# A minibinder for Spiroplasma RimM

The target is the ribosome maturation factor RimM from Spiroplasma.

Target sequence: MDIRNELIQVGKISTSHGIKGELKFKIDSNFIDNSNWDNATIFLSGSETQIIPAVVERSFYKNNHLIVKLYDYNSINEIQEILGKYVLIKKNNQLVSEVKNSINFKVYFEEKLFGEVIEELNNTAQKVLRVKYFNSDQSILVPMVERFVVDIDEVSQKIFLQNLKELL

Starting binder sequence: MEVDVKRKDDLVTLTWKSKKPIPLETFARMASALLKVAFPEAKEIAKLGFDDPKDVLKMIDKLIKEGKLKIEFILEEEEN

Folding the sequences together gives this model.
């Protein structure tokens, strides 16, 4: 079914909250919640071919949990059919941002495969990459600045370095 | 209640499967959401609201007359 080509899974309805149809909405760790979900359109899925469209009537956070109340689901009895279902939203919706990092990117130096990013360290004002050598368990730290990083290709998942001998 | 969405060529078929009759306002909210996903390039559908169900019904009628949409309802029997 091609409707799913327009949707992205962002979490699931985990449990009830209270007795008036409110629900805990657990957003997957791959995403950052950017938004007020009020009046947002979501899609609940338990199978490949069947989708339950819903609209968020109101939303709020309590104890770091996102709580939603959906239109048309007003009691504990009514929500039973949707507990545990995955939540999908339309692609390119600003409701969430995808967590982006460079872990597993291939690292090139002087046009040769040098290694792979295995860690990102955010210790001060700049990001530092831990790069494992291609044929070794050893690694080096590369500051993510233009002196060392020539280019980052997010599509091919490649990073191109220069001046690497300064770090050895 | 569930909606099955199928596309074959230029025809989108929406099949509502429910144990209860679907209130008009509920249908309008769900249909508006589904039409925006099923017809992502259609500007007038992107602007479609659900506050007035008549707007959704007019869009549905237009799409049916154009041969782009089919709607089916299945009322399920409840078992005890």
């Amino acid at each position: 079914m091609d409707i799913r080509n327009e949707l992205i899974q962002v979490g699931k309805i985990s449990t009830s909250h209270g007795i008036k149809g409110e629900l805990k909405f657990k957003i997957d760790s791959n995403f950052i919640d950017n938004s007020n979900w009020d009046n947002a359109t979501i899609f609940l899925s338990g199978s490949e071919t069947q989708i339950i469209p819903a609209v968020v009537e109101r939303s709020f956070y309590k104890n770091n949990h996102l709580i939603v109340k959906l239109y048309d689901y007003n009691s504990i009895n009514e929500i039973q059919e949707i507990l545990g279902k995955y939540v999908l939203i339309k692609k390119n919706n600003q409701l969430v941002s995808e967590v982006k990092n460079s872990i597993n990117f291939k690292v090139y130096f002087e046009e040769k495969l040098f290694g792979e990013v295995i860690e990102e360290l955010n210790n001060t004002a700049q990001k530092v990459l831990r790069v494992k050598y291609f044929n070794s368990d050893q690694s080096i730290l590369v500051p993510m600045v233009e002196r060392f990083v020539v280019d980052i290709d997010e599509v091919s998942q490649k990073i191109f370095l220069q001046n690497l001998k300064e770090l050895l | 209640m569930e909606v099955d969405v199928k596309r074959k060529d230029d025809l989108v078929t929406l099949t509502w499967k429910s144990k209860k009759p679907i209130p008009l306002e509920t249908f309008a909210r769900m249909a508006s959401a589904l039409l925006k996903v099923a017809f992502p390039e259609a500007k007038e559908i992107a602007k479609l609201g659900f506050d007035d169900p008549k707007d959704v019904l007019k869009m549905i009628d237009k799409l049916i007359k154009e041969g782009k949409l089919k709607i089916e309802f299945i009322l399920e029997e409840e078992e005890n």

All structures and binding effects described here are model predictions, not experimental findings.

## The binder's N-terminus and first helix

Round 1 puts arginine in place of the binder's Met1 and valine in place of Arg29. The predicted effect on binding is neutral, so the starting sequence remains the working design. Position 1 trades a backbone hydrogen bond with target Glu81 for a hydrogen bond with target Tyr73. Val29, in the first helix, still rests against target Val55 and Tyr71 but cannot form arginine's salt bridge to Asp72. Gains and losses may cancel.

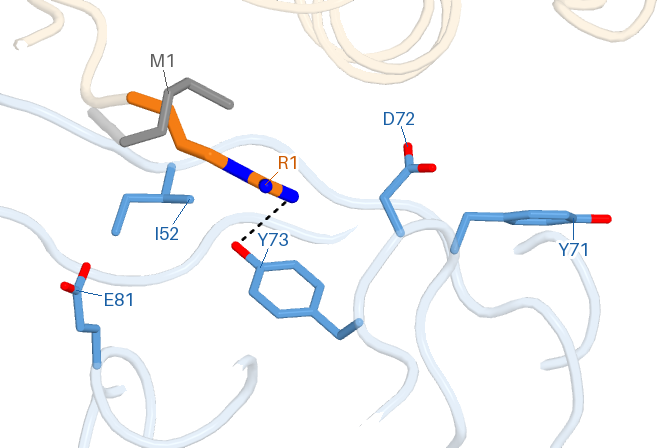
Arginine in place of Met1 near target Tyr73 and Glu81, with the old side chain gray, the new one orange and target residues blue. The close-ups each come from a single predicted structure, whose polar contacts are dashed; some don't hold up in repeat predictions, and the text doesn't count them.

Round 2 tries lysine in place of Arg29 and phenylalanine in place of Ala33. This variant is dropped, with far weaker predicted binding and no reliable placement on the target. Ala33 lies against target Thr41 and Phe43, where a large ring may not fit, though the lysine could also contribute.

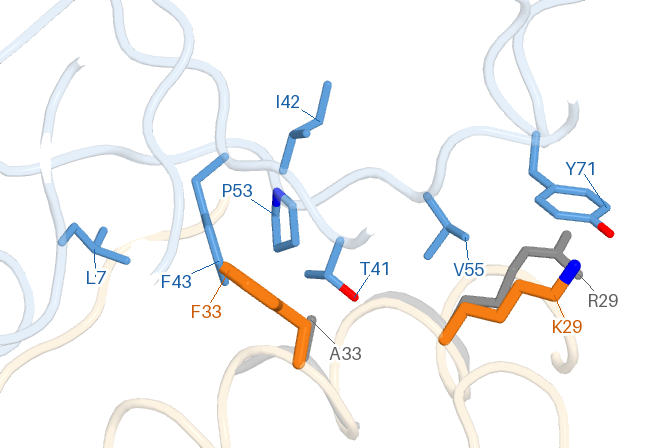
Phe33 and Lys29, laid onto the earlier pose, near target Thr41, Phe43 and Tyr71.

Round 3 puts leucine in place of Val37 and asparagine in place of Asp51. The mutant looks like an improvement in the prediction and becomes the working design. Helix residue Leu37 keeps the hydrophobic target partners Ile3, Leu7 and Phe43 but no longer touches charged Glu6, plausibly a better match for a nonpolar side chain. Asn51 removes a loop charge and just reaches target Tyr71. Either substitution could be responsible.

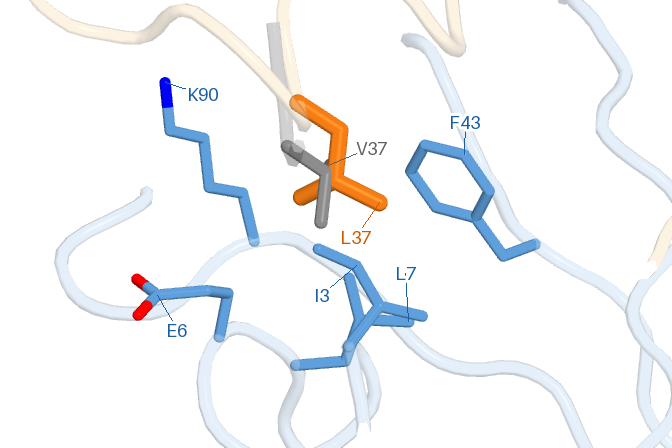
Leucine in place of Val37, among target Ile3, Glu6, Leu7 and Phe43.

## Around target Pro53 and Ile3

Round 4 introduces leucine in place of Val5, isoleucine in place of Arg29 and tryptophan in place of Met30. Per the model, these probably impair recognition, and they are set aside. Trp30 adds a hydrogen bond to the backbone of target Pro53, but Ile29 gives up the salt bridge, and Leu5 meets target Glu6 as well as Ile3. The whole binder shifts, perhaps to accommodate the extra bulk.

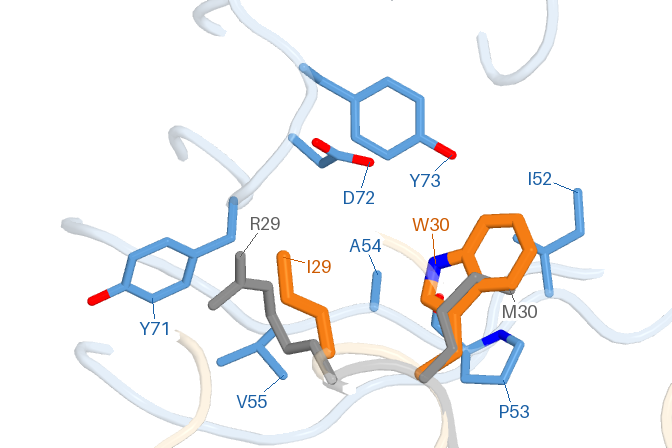
Ile29 and Trp30 beside target Pro53, Val55 and Asp72.

Round 5 uses alanine in place of Val5, glutamine in place of Thr26 and serine in place of Met30. The predicted effect is positive, and all three are carried forward. Ala5 and Ser30 still touch target Ile3 and Pro53, respectively, while Gln26 contacts target Asp72 without threonine's hydrogen bond. Binder Val3 gains packing against target Ile51 and Pro53, so smaller side chains may let the first strand settle closer.

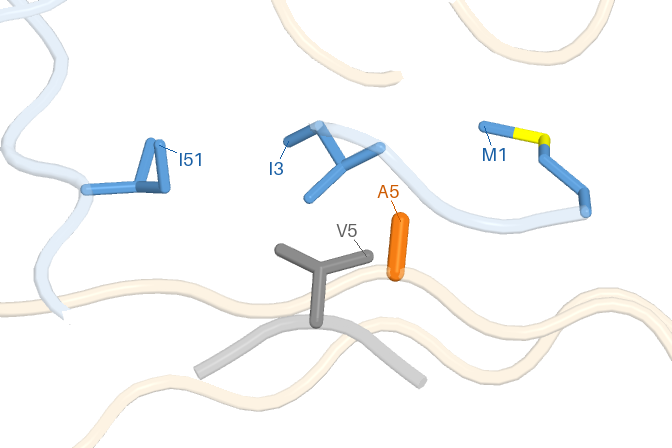
Alanine in place of Val5, near target Ile3 and Ile51.

Round 6 puts valine in place of Ala5, glycine in place of Asp9 and methionine in place of Ala38. This variant is predicted to bind better and becomes the working design. Where Ala38 only grazed target Met1, the longer Met38 reaches target Ile3, joining Val5 in covering that hydrophobic side chain. Gly9, in a loop, has no stable partner. Binder Glu2 also exchanges its hydrogen bond to target Gln50 for bonds to Ser47. Credit cannot be assigned to one substitution.

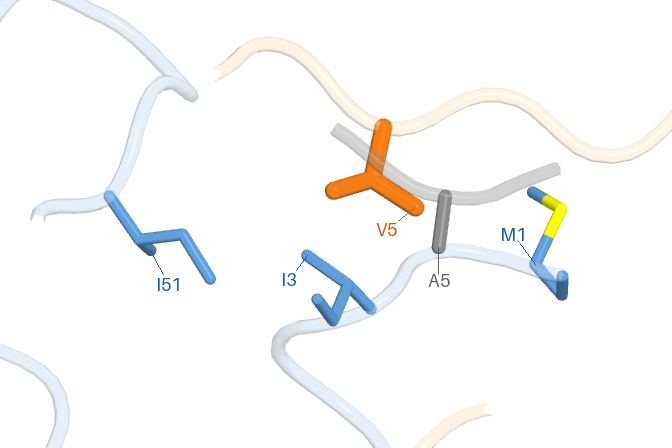
Valine in place of Ala5, near target Met1, Ile3 and Ile51.

Round 7 tries leucine in place of Asp4 and tyrosine in place of Ser30. The prediction makes this a step backward, and neither is kept. Leu4 presses more closely on target Gln50, and Tyr30 adds contact with target Ala54 and a hydrogen bond to Asp72. However, binder Ala33 loses target Phe43. As with tryptophan, a large ring at position 30 may prop the helix away.

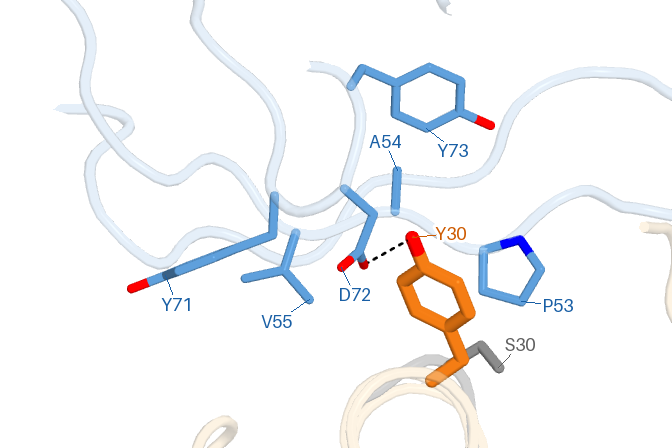
Tyrosine in place of Ser30, beside target Pro53, Ala54 and Asp72.

## The helix end, facing target Leu7, Phe43 and Lys90

Round 8 puts valine in place of Lys19 and glycine in place of Lys36. The model suggests greatly impaired recognition, so the working design stands. Before and after, position 19 has no stable partner and position 36 only brushes target Lys90, so their contacts explain little. Elsewhere, binder Glu2 loses target Ser47, and binder Lys43 approaches the like charge of Lys90. Glycine may also loosen the helix.

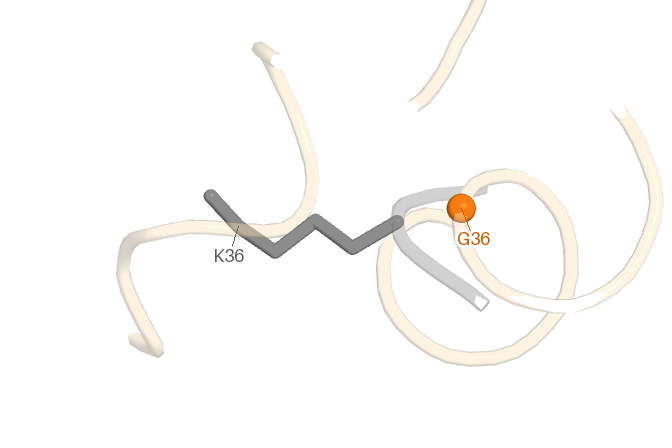
Glycine in place of Lys36, with no target residue close enough to be drawn.

Round 9 combines glycine in place of Lys36 with valine in place of Leu37. The predicted effect is negative, and the pair is discarded. Gly36 gains a backbone hydrogen bond to target Lys90, but Val37 again touches target Glu6, and binder Glu2 loses Ser47. Both new residues favor helices less than those they replace, which may matter too.

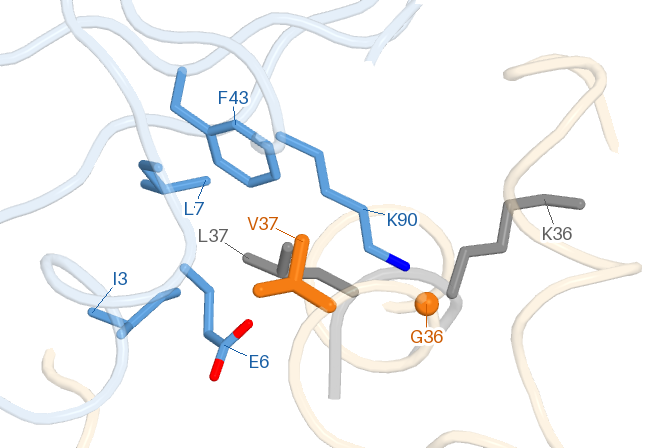
Val37 and Gly36 near target Glu6, Phe43 and Lys90.

Round 10 repeats those two substitutions and adds alanine in place of Pro40. This variant is dropped for weaker predicted binding. Gly36 again bonds to target Lys90 and Val37 meets Glu6, while Ala40 loses proline's faint contact with Lys90. Farther off, binder Phe50 leaves target Val55 and binder Asn51 loses a hydrogen bond to Tyr71, suggesting a disturbance beyond the altered site.

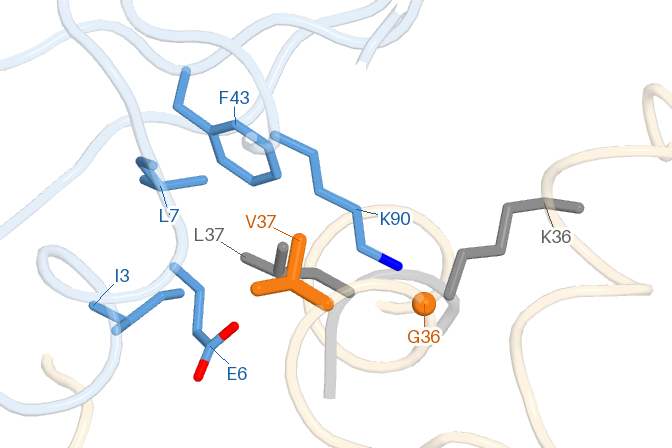
Val37 and Gly36 near target Ile3, Leu7 and Lys90.

Round 11 pairs glutamine in place of Arg7 with valine in place of Leu37. In the model this looks like a large step backward, and it is not kept. Arg7 had no stable partner in the working design, and Gln7 merely grazes target Met1. Val37 trades target Lys90 for Glu6, and binder Glu2 loses Ser47. The contacts leave the size of the loss unexplained.

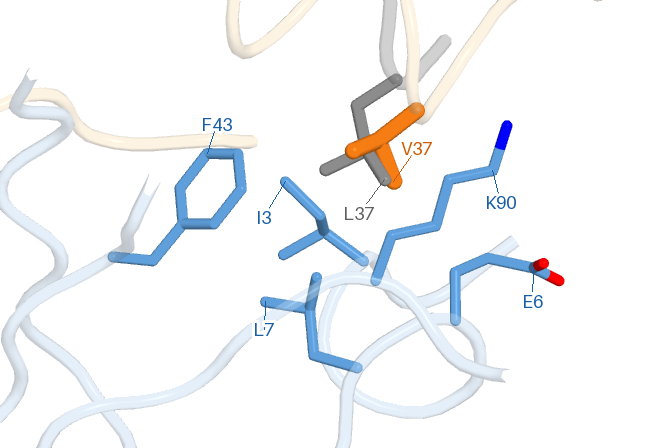
Valine in place of Leu37, among target Ile3, Glu6, Leu7 and Phe43.

Round 12 introduces glutamate in place of both Arg29 and Leu37, and serine in place of Met38. Per the model, recognition probably suffers severely; no dependable complex emerges, and the working design stays. Glu29 would face the like charge of target Asp72, while Glu37 and Ser38 would put polar groups against the hydrophobic patch around target Ile3.

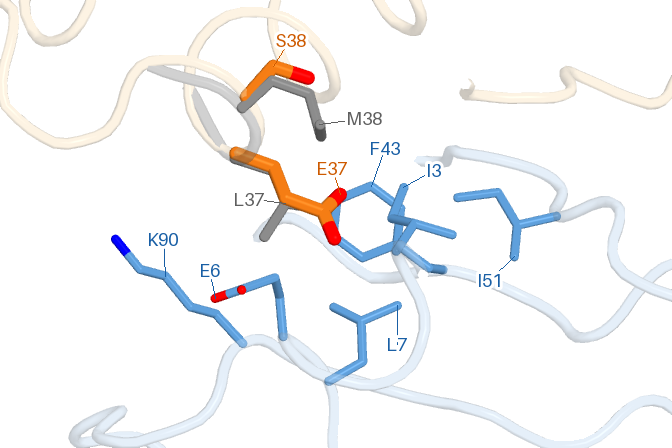
Glu37 and Ser38, laid onto the earlier pose, near target Ile3, Leu7 and Phe43.

Round 13 puts phenylalanine in place of Met1, serine in place of Ala33 and isoleucine in place of Leu37. The predicted effect is strongly negative, and none is retained. Phe1 firms up methionine's faint contact with target Pro53. Ser33 keeps alanine's partners but brings a hydroxyl against target Phe43, and Ile37, branched near the backbone like valine, touches target Glu6. Either mismatch might hurt.

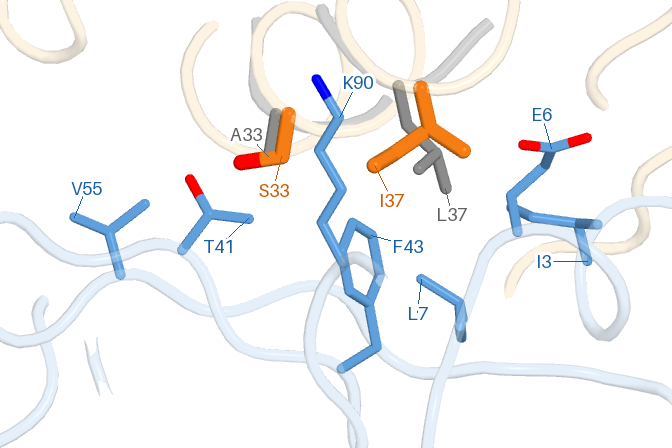
Ile37 and Ser33 near target Glu6, Thr41 and Phe43.

## The strand pairing and the patch around target Tyr71

Round 14 tries phenylalanine in place of Met1, tyrosine in place of Gln26 and valine in place of Arg29. The variant is dropped, with much weaker predicted binding and no trustworthy pose. Gln26 and Arg29 both engaged target Asp72. Since Val29 was tolerated in round 1, the lost salt bridge alone seems an insufficient explanation; the new rings may contribute.

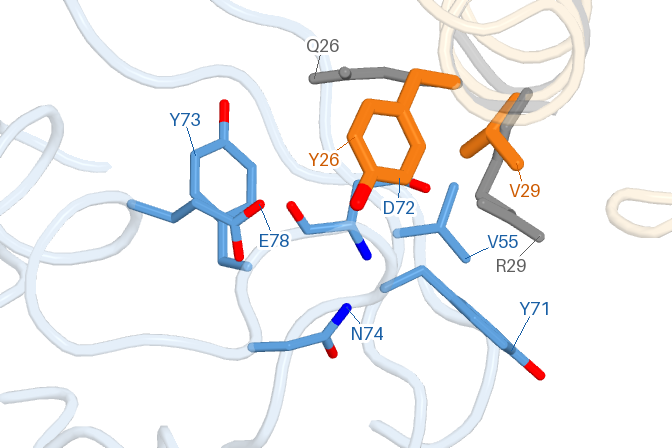
Val29 and Tyr26, laid onto the earlier pose, near target Val55, Tyr71 and Asp72.

Round 15 uses leucine in place of Glu2 and proline in place of Ala33. The prediction shows a major setback, and both are discarded. Glu2 touched target Gly46, Ser47, Gln50 and Ile52, hydrogen bonding to the side chain and backbone of Ser47. Nonpolar Leu2 keeps only Ile52. Pro33 retains alanine's partners, but lacks a backbone amide hydrogen and may strain the helix.

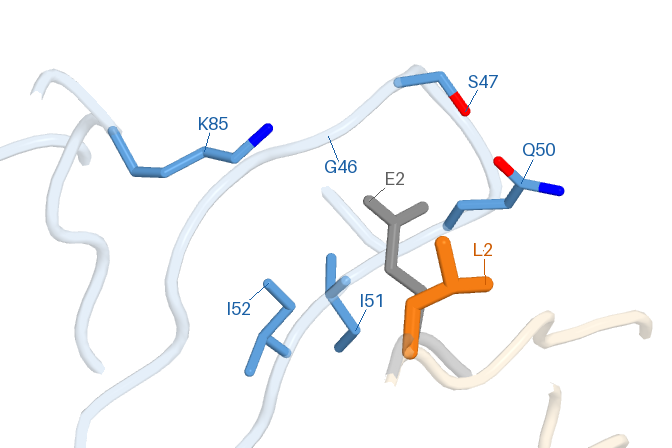
Leucine in place of Glu2, near target Ser47, Gln50 and Ile52.

Round 16 puts phenylalanine in place of Arg29, glutamine in place of Lys36 and methionine in place of Phe50. The model indicates sharply impaired recognition, with no convincing docked arrangement, so the working design holds. Lys36 only skimmed the target, but Arg29 and Phe50 both covered target Val55. Reshaping them together may spoil that fit.

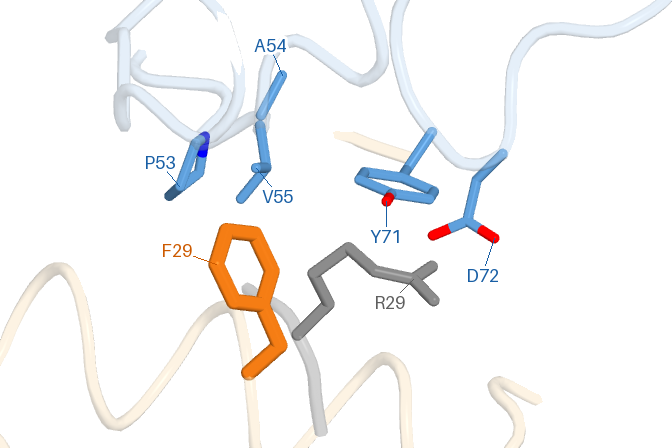
Phenylalanine in place of Arg29, near target Val55, Tyr71 and Asp72.

Round 17 tries asparagine in place of Gln26 and valine in place of Asn51. The predicted effect is negative, and neither is adopted. The shorter Asn26 still touches target Asp72. Val51 loses asparagine's hydrogen bond to target Tyr71 and most of its packing there, a plausible cost even though binder Phe50 gains target Thr41.

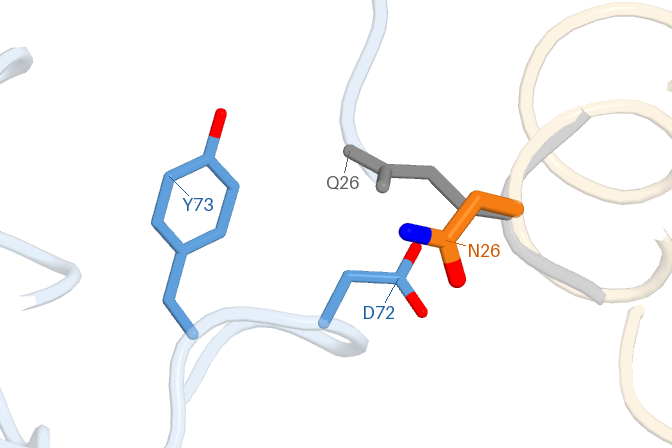
Asparagine in place of Gln26, beside target Asp72 and Tyr73.

## The whole interface

The best design comes from round 6. It carries Gly9, Gln26, Ser30, Leu37, Met38 and Asn51, and is predicted to bind far better than the start, with a confidently modelled interface.

Final binder sequence: MEVDVKRKGDLVTLTWKSKKPIPLEQFARSASALLKLMFPEAKEIAKLGFNDPKDVLKMIDKLIKEGKLKIEFILEEEEN

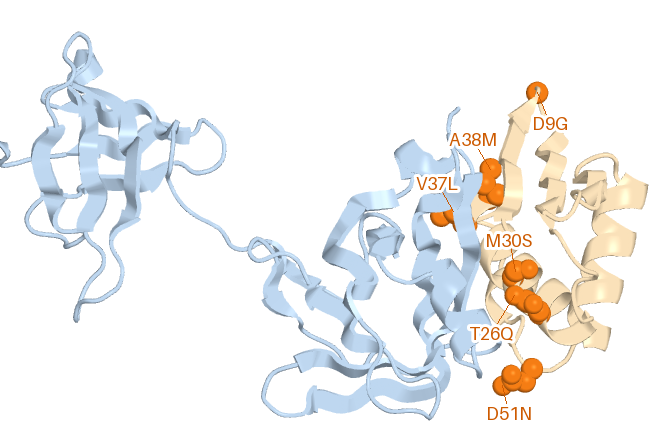
The final complex, with the target pale blue, the binder pale orange and side chains that differ from the start as orange spheres.

Because substitutions came in groups, the preferences at individual positions are inferences. The predictions favor hydrophobic cover for target Ile3, Leu7 and Phe43, supplied by binder Val5, Leu34, Leu37 and Met38. They favor small residues where the helix lies close: Ser30 over target Pro53, and Ala33 over Thr41 and Phe43.

Along the binder's first strand, they favor Val3 pairing with the backbone of target Ile51, and Glu2 hydrogen bonding to target Ser47. Around target Val55, Tyr71 and Asp72, they favor Arg29 for packing and charge, aromatic Phe50, and the amides Gln26 and Asn51.

The predictions argue against large rings at binder positions 30 and 33, proline or glycine within the helix, an acid at 29, and valine, isoleucine or glutamate in place of Leu37.